Side-chain replacements in a minibinder against Hcp

The target was Hcp from a Candidatus Rokubacteria bacterium, the protein that forms the tube of the type VI secretion system.

Target sequence: MAESIWIKVDGCKGEATDSKHTDEIDVDTWHWGLAAPIDPAGTGLSAGETTASALTVSKTFDMASPNLILFCASQKPLGKVVLTQRKRGDSPIENVKITMENAVVASVQDSGSGDGVPVTESVAFAFTGVSIEYTPQKDDGTAGAAVTAGWDFAKNQKK

Starting minibinder, 63 residues: SNRELVRLMARYVFTSSPRVRREVTRRLNEMGYSDEQVERMGRELGRSFRRWPNFREILKGFQ

Here is the predicted structure of the unmutated complex.
Amino acid sequence: MAESIWIKVDGCKGEATDSKHTDEIDVDTWHWGLAAPIDPAGTGLSAGETTASALTVSKTFDMASPNLILFCASQKPLGKVVLTQRKRGDSPIENVKITMENAVVASVQDSGSGDGVPVTESVAFAFTGVSIEYTPQKDDGTAGAAVTAGWDFAKNQKK
Amino acid sequence: SNRELVRLMARYVFTSSPRVRREVTRRLNEMGYSDEQVERMGRELGRSFRRWPNFREILKGFQ
Repeated sequence: MAESIWIKVDGCKGEATDSKHTDEIDVDTWHWGLAAPIDPAGTGLSAGETTASALTVSKTFDMASPNLILFCASQKPLGKVVLTQRKRGDSPIENVKITMENAVVASVQDSGSGDGVPVTESVAFAFTGVSIEYTPQKDDGTAGAAVTAGWDFAKNQKK
Repeated sequence: SNRELVRLMARYVFTSSPRVRREVTRRLNEMGYSDEQVERMGRELGRSFRRWPNFREILKGFQ
């Protein structure tokens, strides 16, 4: 089952043609992790801080790529960066929305062969806060009530 | 604007004229970029421009 993923960076035009995500950046995959420090003896969490990885996306090289390279090279503050994922189906819903606060492009890595195969790139976003909105799909295919959670890593507290 | 940033940085990379490069640098300084940031952006964009043919076509769209 195919899904559609977009990432929106204000002032950074991509090539998406979806009516709700026009000019956003088409994304193939995304990866993100959050870890709490755990005492290896299995007795619970230590007093350490929660840490998060950068959010990494894979995409095909497109018209957003020059800006993303320059944003990384200049360490430009981006403000909000928003990732949206839509599930395919008779009534497709956007079931994941991740909003990154105070974001910067932490890395851009390009990979290609030079035989006309499209260049792929991996873009990592670092941020000081994140908000995740999940919308479940009900048994009849319609959207359920959205649930939201967030974290401010600069203050190490719930948003 | 970020379209203007790409346009100016493409000009910085393409030109052989030190005078034009200095003029572009001044405009980028007015947009808030330090000389060090301009040099770093120029290196990274220039590397990508020379390495990937599709990148060159994309940059032409910003002119």

The site centred on a target helix bearing Pro66, Leu70, Phe71, Ala73 and Ser74, flanked by loop residues such as Gly11 and Phe61 and by a strand carrying Asp110. The binder met it with its first, third and fourth helices and two loops. All structures and binding outcomes here were computational estimates, and none was measured. Each mutant was made from the best design so far, the incumbent, and compared with it.

Mutant 1. Y33K was predicted to be strongly deleterious. Tyr33, in a binder loop, had rested against target Ser74, and with lysine there the binder could not be placed reliably. A flexible, charged chain was probably a poor substitute for a broad ring covering the end of the target helix.

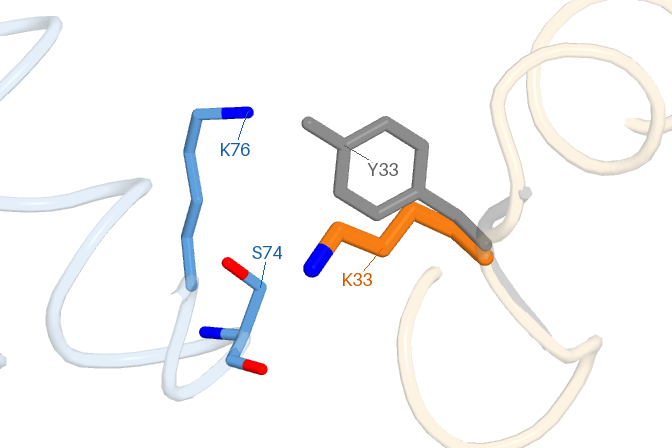
Y33K overlaid on the earlier pose near target Ser74 and Lys76, with the old side chain gray, the new one orange and target residues blue. Here and below, any dashes link polar atoms that lie close in one sampled model; the text follows the consensus of the predictions, so the two can differ.

Mutant 2. With N2D, predicted affinity fell sharply. Asn2, in the binder's first helix, had hydrogen-bonded to the backbone of target Gly11 and packed against Gly11 and Phe71. The mutant gave no dependable complex. Aspartate is similar in shape but charged and lacks the amide NH2, so the loss of a hydrogen-bond donor was a plausible cause.

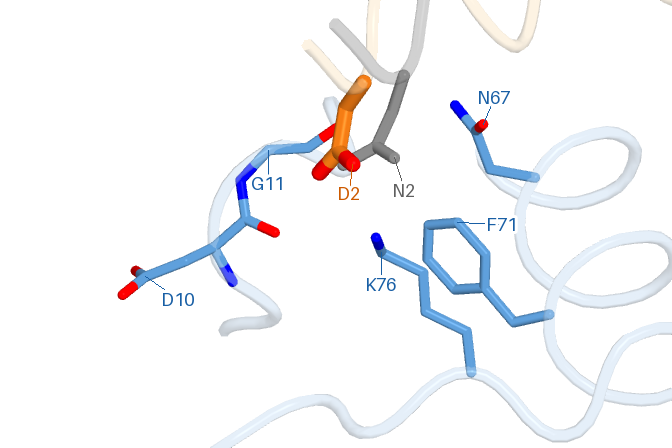
N2D overlaid on the earlier pose, with target Asp10, Gly11 and Phe71.

Mutant 3. F62H reduced predicted binding. Phe62, in the binder's fourth helix, had only grazed target Met63, Pro66 and Asn67, and the histidine mutant's placement was uncertain. Such faint contacts did little to explain the loss.

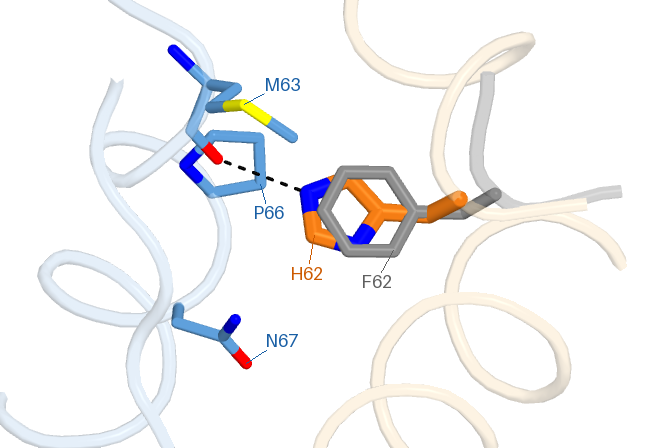
F62H beside target Met63, Pro66 and Asn67.

Mutant 4. L5I was far inferior by the score. Leu5 of the binder's first helix had lain against target Leu70, and no clear binding mode emerged with isoleucine. The two are equally large and both hydrophobic, which suggested that this contact depended on side-chain shape.

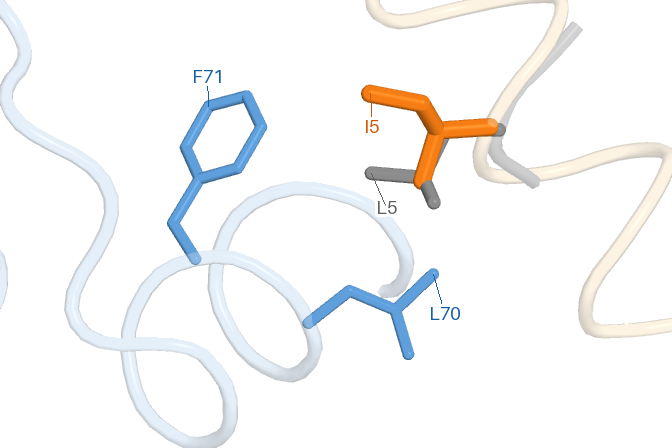
L5I superimposed on the earlier pose, with target Leu70 and Phe71.

Mutant 5. Predicted binding was greatly reduced by V6L. Val6, also in the first helix, had fitted against target Pro66 and Asn67. Leucine reaches farther and may have crowded the target helix, although the modelled complex was too uncertain to show a clash.

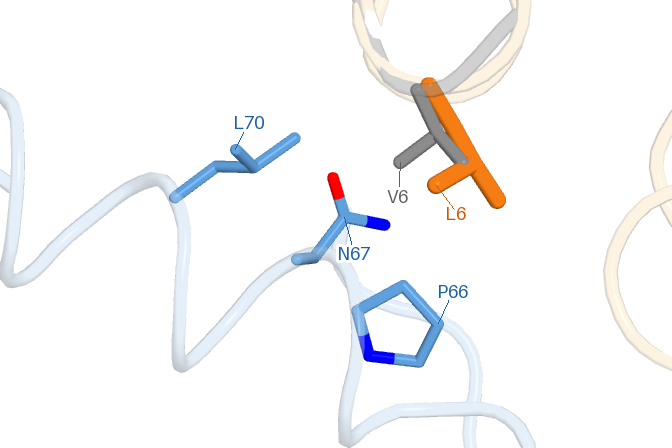
V6L laid onto the earlier pose, with target Pro66, Asn67 and Leu70.

Mutant 6. I58H caused a large fall in predicted affinity. From the binder's fourth helix, Ile58 had touched target Phe61, Asp62 and Pro66, whereas the mutant had no well-defined position. A polar imidazole presumably suited the nonpolar phenylalanine and proline rings less well than an aliphatic side chain did.

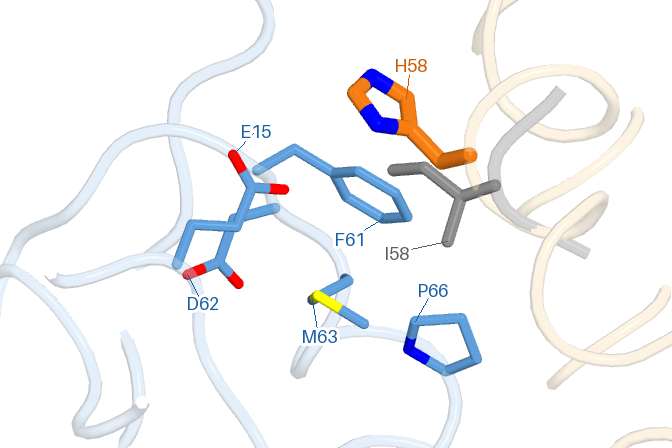
I58H among target Phe61, Asp62, Met63 and Pro66.

Mutant 7. E44L was predicted to be highly deleterious. Glu44, in the binder's third helix, had packed against target Ala73, and the leucine mutant could not be docked with confidence. Leucine might seem a natural partner for alanine, but its branched end may have fitted poorly where glutamate offered a slender, flexible stem.

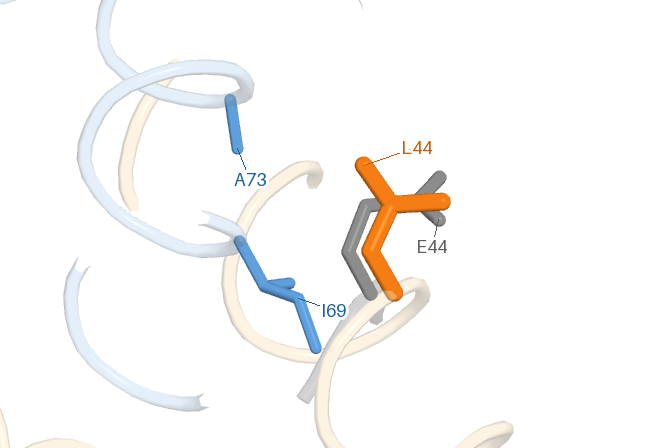
E44L near target Ile69 and Ala73.

Mutant 8. With F62Y, predicted affinity rose sharply, and this mutant became the incumbent. Where binder Phe62 had merely brushed the target, Tyr62 hydrogen-bonded to the backbone of target Met63 and packed against Pro66. The added hydroxyl apparently gave a loosely engaged ring a specific anchor on the target loop.

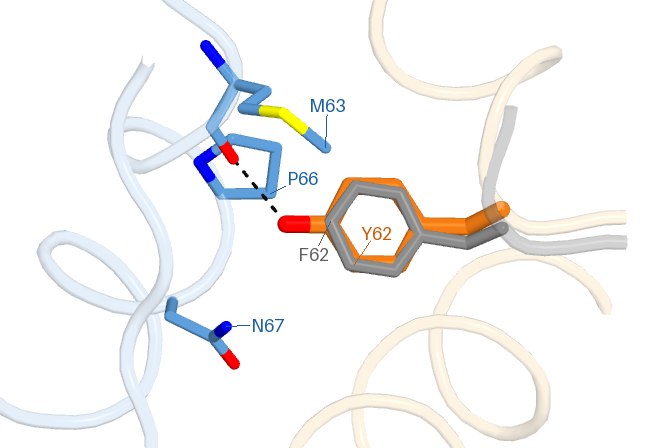
F62Y beside target Met63, Pro66 and Asn67.

Mutant 9. N2D, now made on the F62Y background, greatly reduced predicted binding. Binder Asn2 had still held its hydrogen bond to target Gly11 and its contact with Phe71, and aspartate again left the complex unresolved. The gain in the fourth helix evidently could not offset this change in the first.

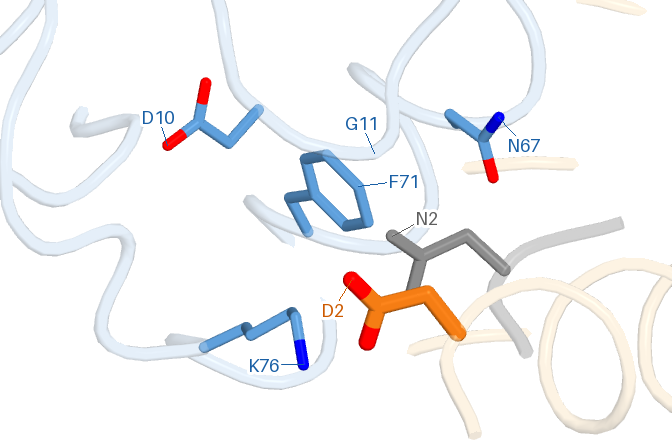
N2D laid onto the earlier pose, with target Asp10, Gly11 and Phe71.

Mutant 10. N54Q was predicted to be strongly beneficial, making F62Y+N54Q the incumbent. Asn54, in the binder's fourth helix, had made no consistent target contact. Gln54 hydrogen-bonded to the backbone of target Val117 and Val119 and packed against Pro118 and Val119. One extra methylene probably brought the amide within reach of this loop. Elsewhere, binder Asn2 stopped packing against target Gly11 but kept its hydrogen bond.

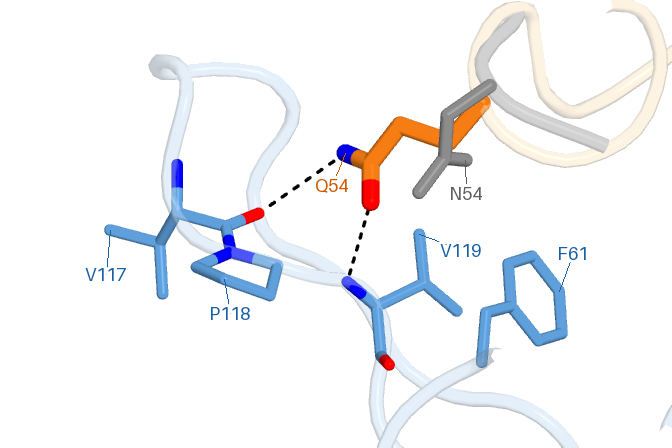
N54Q with target Phe61, Val117, Pro118 and Val119.

Mutant 11. L59N was much inferior to the incumbent by the score. Leu59, in the binder's fourth helix, had covered target Pro66, and the mutant yielded no trustworthy arrangement. Proline offers a nonpolar ring and no backbone NH, so a small amide probably gained nothing in return for the lost hydrophobic contact.

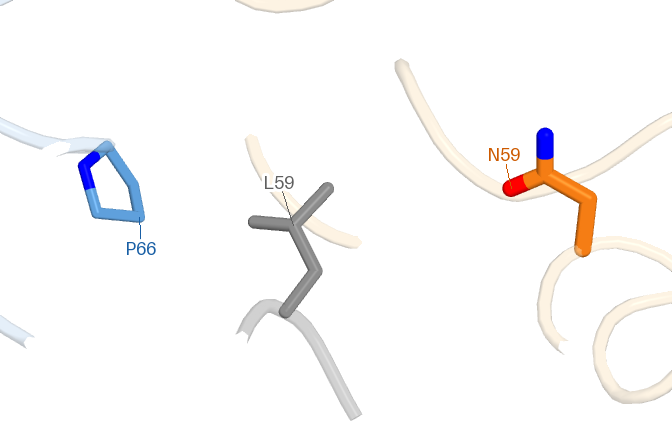
L59N overlaid on the earlier pose beside target Pro66.

Mutant 12. R40L left predicted binding essentially unchanged and was not carried forward. Arg40, in the binder's third helix, had hydrogen-bonded to the backbone of target Ala73, while Leu40 packed against the same residue. A polar contact seemed to have been traded for a nonpolar one of similar worth.

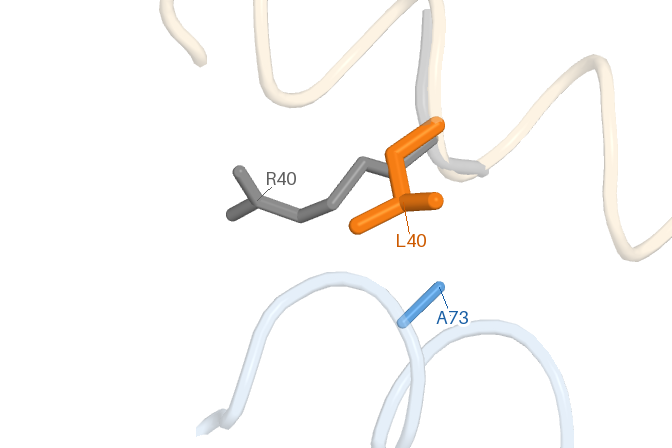
R40L beside target Ala73.

Mutant 13. Predicted affinity fell steeply with L59F. The contact of binder Leu59 with target Pro66 gave way to an ill-defined complex. Phenylalanine is hydrophobic but bulkier and flatter than leucine. Together with the asparagine result, this suggested that the position needed both nonpolar character and a particular size.

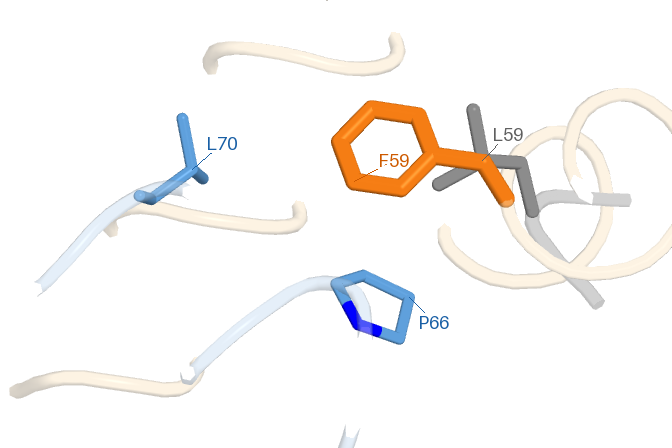
L59F near target Pro66 and Leu70.

Mutant 14. E44M was predicted to be neutral, and the incumbent kept Glu44. Met44 preserved the contact with target Ala73 and added Cys72, while binder Ser48 gained a hydrogen bond to target Asp110. These additions brought no evident benefit. Set beside E44L, the result implied that a flexible chain without an early branch mattered more here than charge.

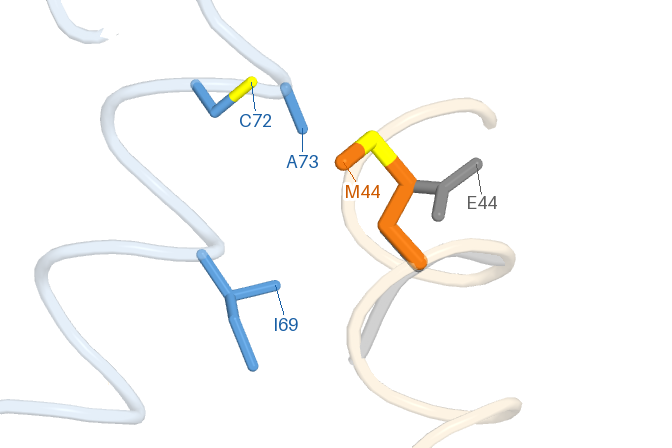
E44M with target Ile69, Cys72 and Ala73.

Mutant 15. L5Y was predicted to be severely deleterious. Binder Leu5 had met target Leu70, and with tyrosine the binder's position became doubtful. The large ring may not have fitted between the helices. As with isoleucine, departing from leucine's shape seemed costly.

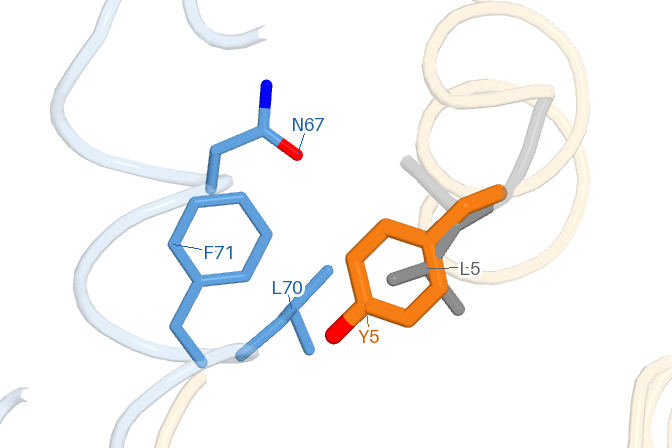
L5Y superimposed on the earlier pose, with target Asn67, Leu70 and Phe71.

Mutant 16. M41I greatly reduced predicted binding. Met41, in the binder's third helix, had spanned target Leu70, Ala73 and Ser74, and the mutant produced no convincing complex. Shorter, beta-branched isoleucine probably could not follow that surface as flexible methionine did.

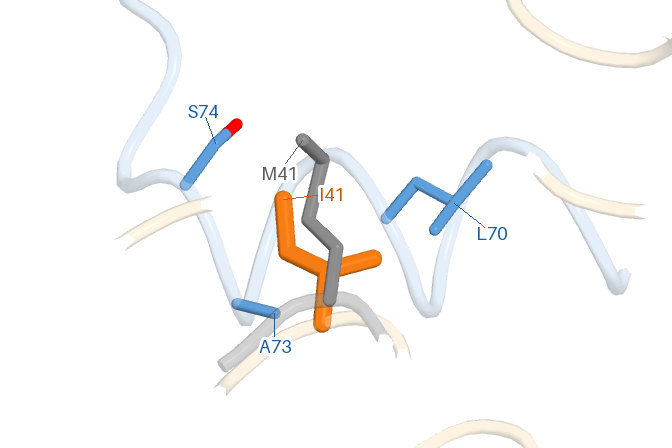
M41I laid onto the earlier pose, with target Leu70, Ala73 and Ser74.

Mutant 17. By the score, F55N was far inferior. Phe55, in the binder's fourth helix, had contacted target Phe61, Ser65, Pro66 and Ile69. Asn55 touched only Phe61 and Val119, the binder shifted, and its Trp52 lost contact with target Phe61. The phenyl ring appeared to bridge the target's loop and helix in a way that a small polar group could not.

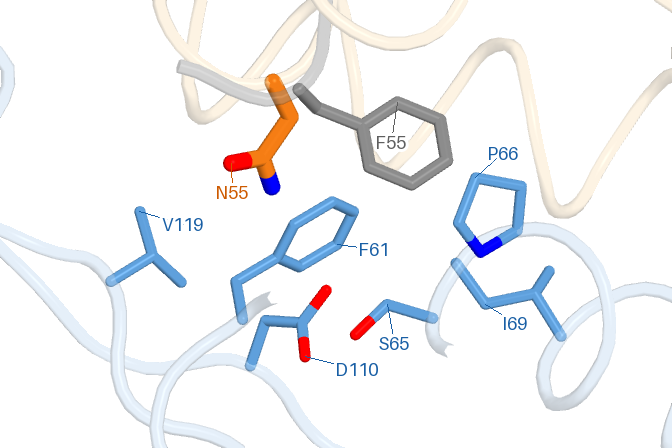
F55N among target Phe61, Ser65, Pro66, Ile69 and Val119.

Mutant 18. With W52H, predicted affinity fell. Trp52, in a binder loop, had stretched across target Phe61, Asp110, Ser111, Gly112 and Val119, of which histidine retained only Val119. Binder Gln54 also lost its hydrogen bond to target Val117, and binder Phe55 lost target Ser65 and Ile69. The large indole probably both covered this patch and helped seat its neighbours.

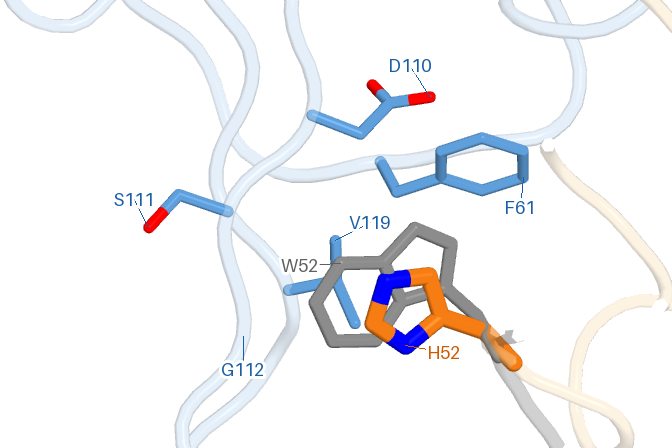
W52H with target Phe61, Asp110, Ser111, Gly112 and Val119.

The best design overall was F62Y+N54Q. Its predicted binding was greatly improved over the start, and its interface was modelled with confidence.

Final sequence: SNRELVRLMARYVFTSSPRVRREVTRRLNEMGYSDEQVERMGRELGRSFRRWPQFREILKGYQ

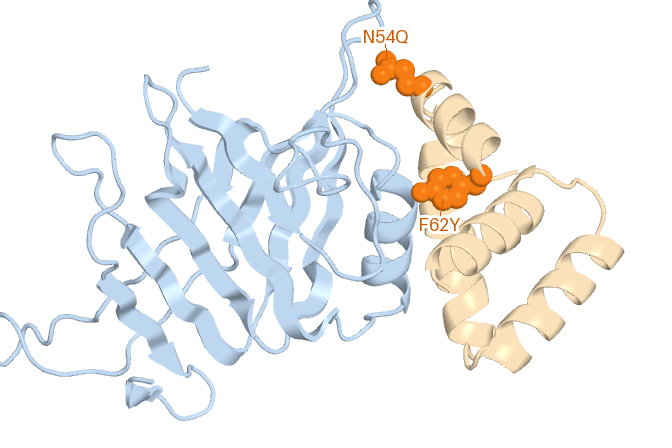
The whole final complex, with the target pale blue, the binder pale orange and the replaced side chains Gln54 and Tyr62 as orange spheres.

The predictions favoured a binder with closely fitted nonpolar side chains around target Phe61, Pro66 and Leu70. On the binder, this meant leucine at positions 5 and 59, compact Val6, flexible Met41, aliphatic Ile58 and large aromatic rings at Trp52 and Phe55, with Tyr33 covering target Ser74.

Around that core, they favoured neutral polar groups able to reach the target backbone: binder Asn2 to Gly11, Gln54 to Val117 and Val119, and Tyr62 to Met63. Both predicted gains came from slightly extending a side chain that had made little or no contact. Binder Gln37 also bonded to the backbone of target Ser74, but was never varied.

Binder position 40 accepted leucine and position 44 accepted methionine, neither with a predicted gain. The changes to avoid were charged replacements at positions 2 and 33, leucine at 44, histidine at 52, 58 or 62, asparagine at 55 or 59, and altered bulk or branching at 5, 6, 41 and 59, even when the new side chain remained hydrophobic.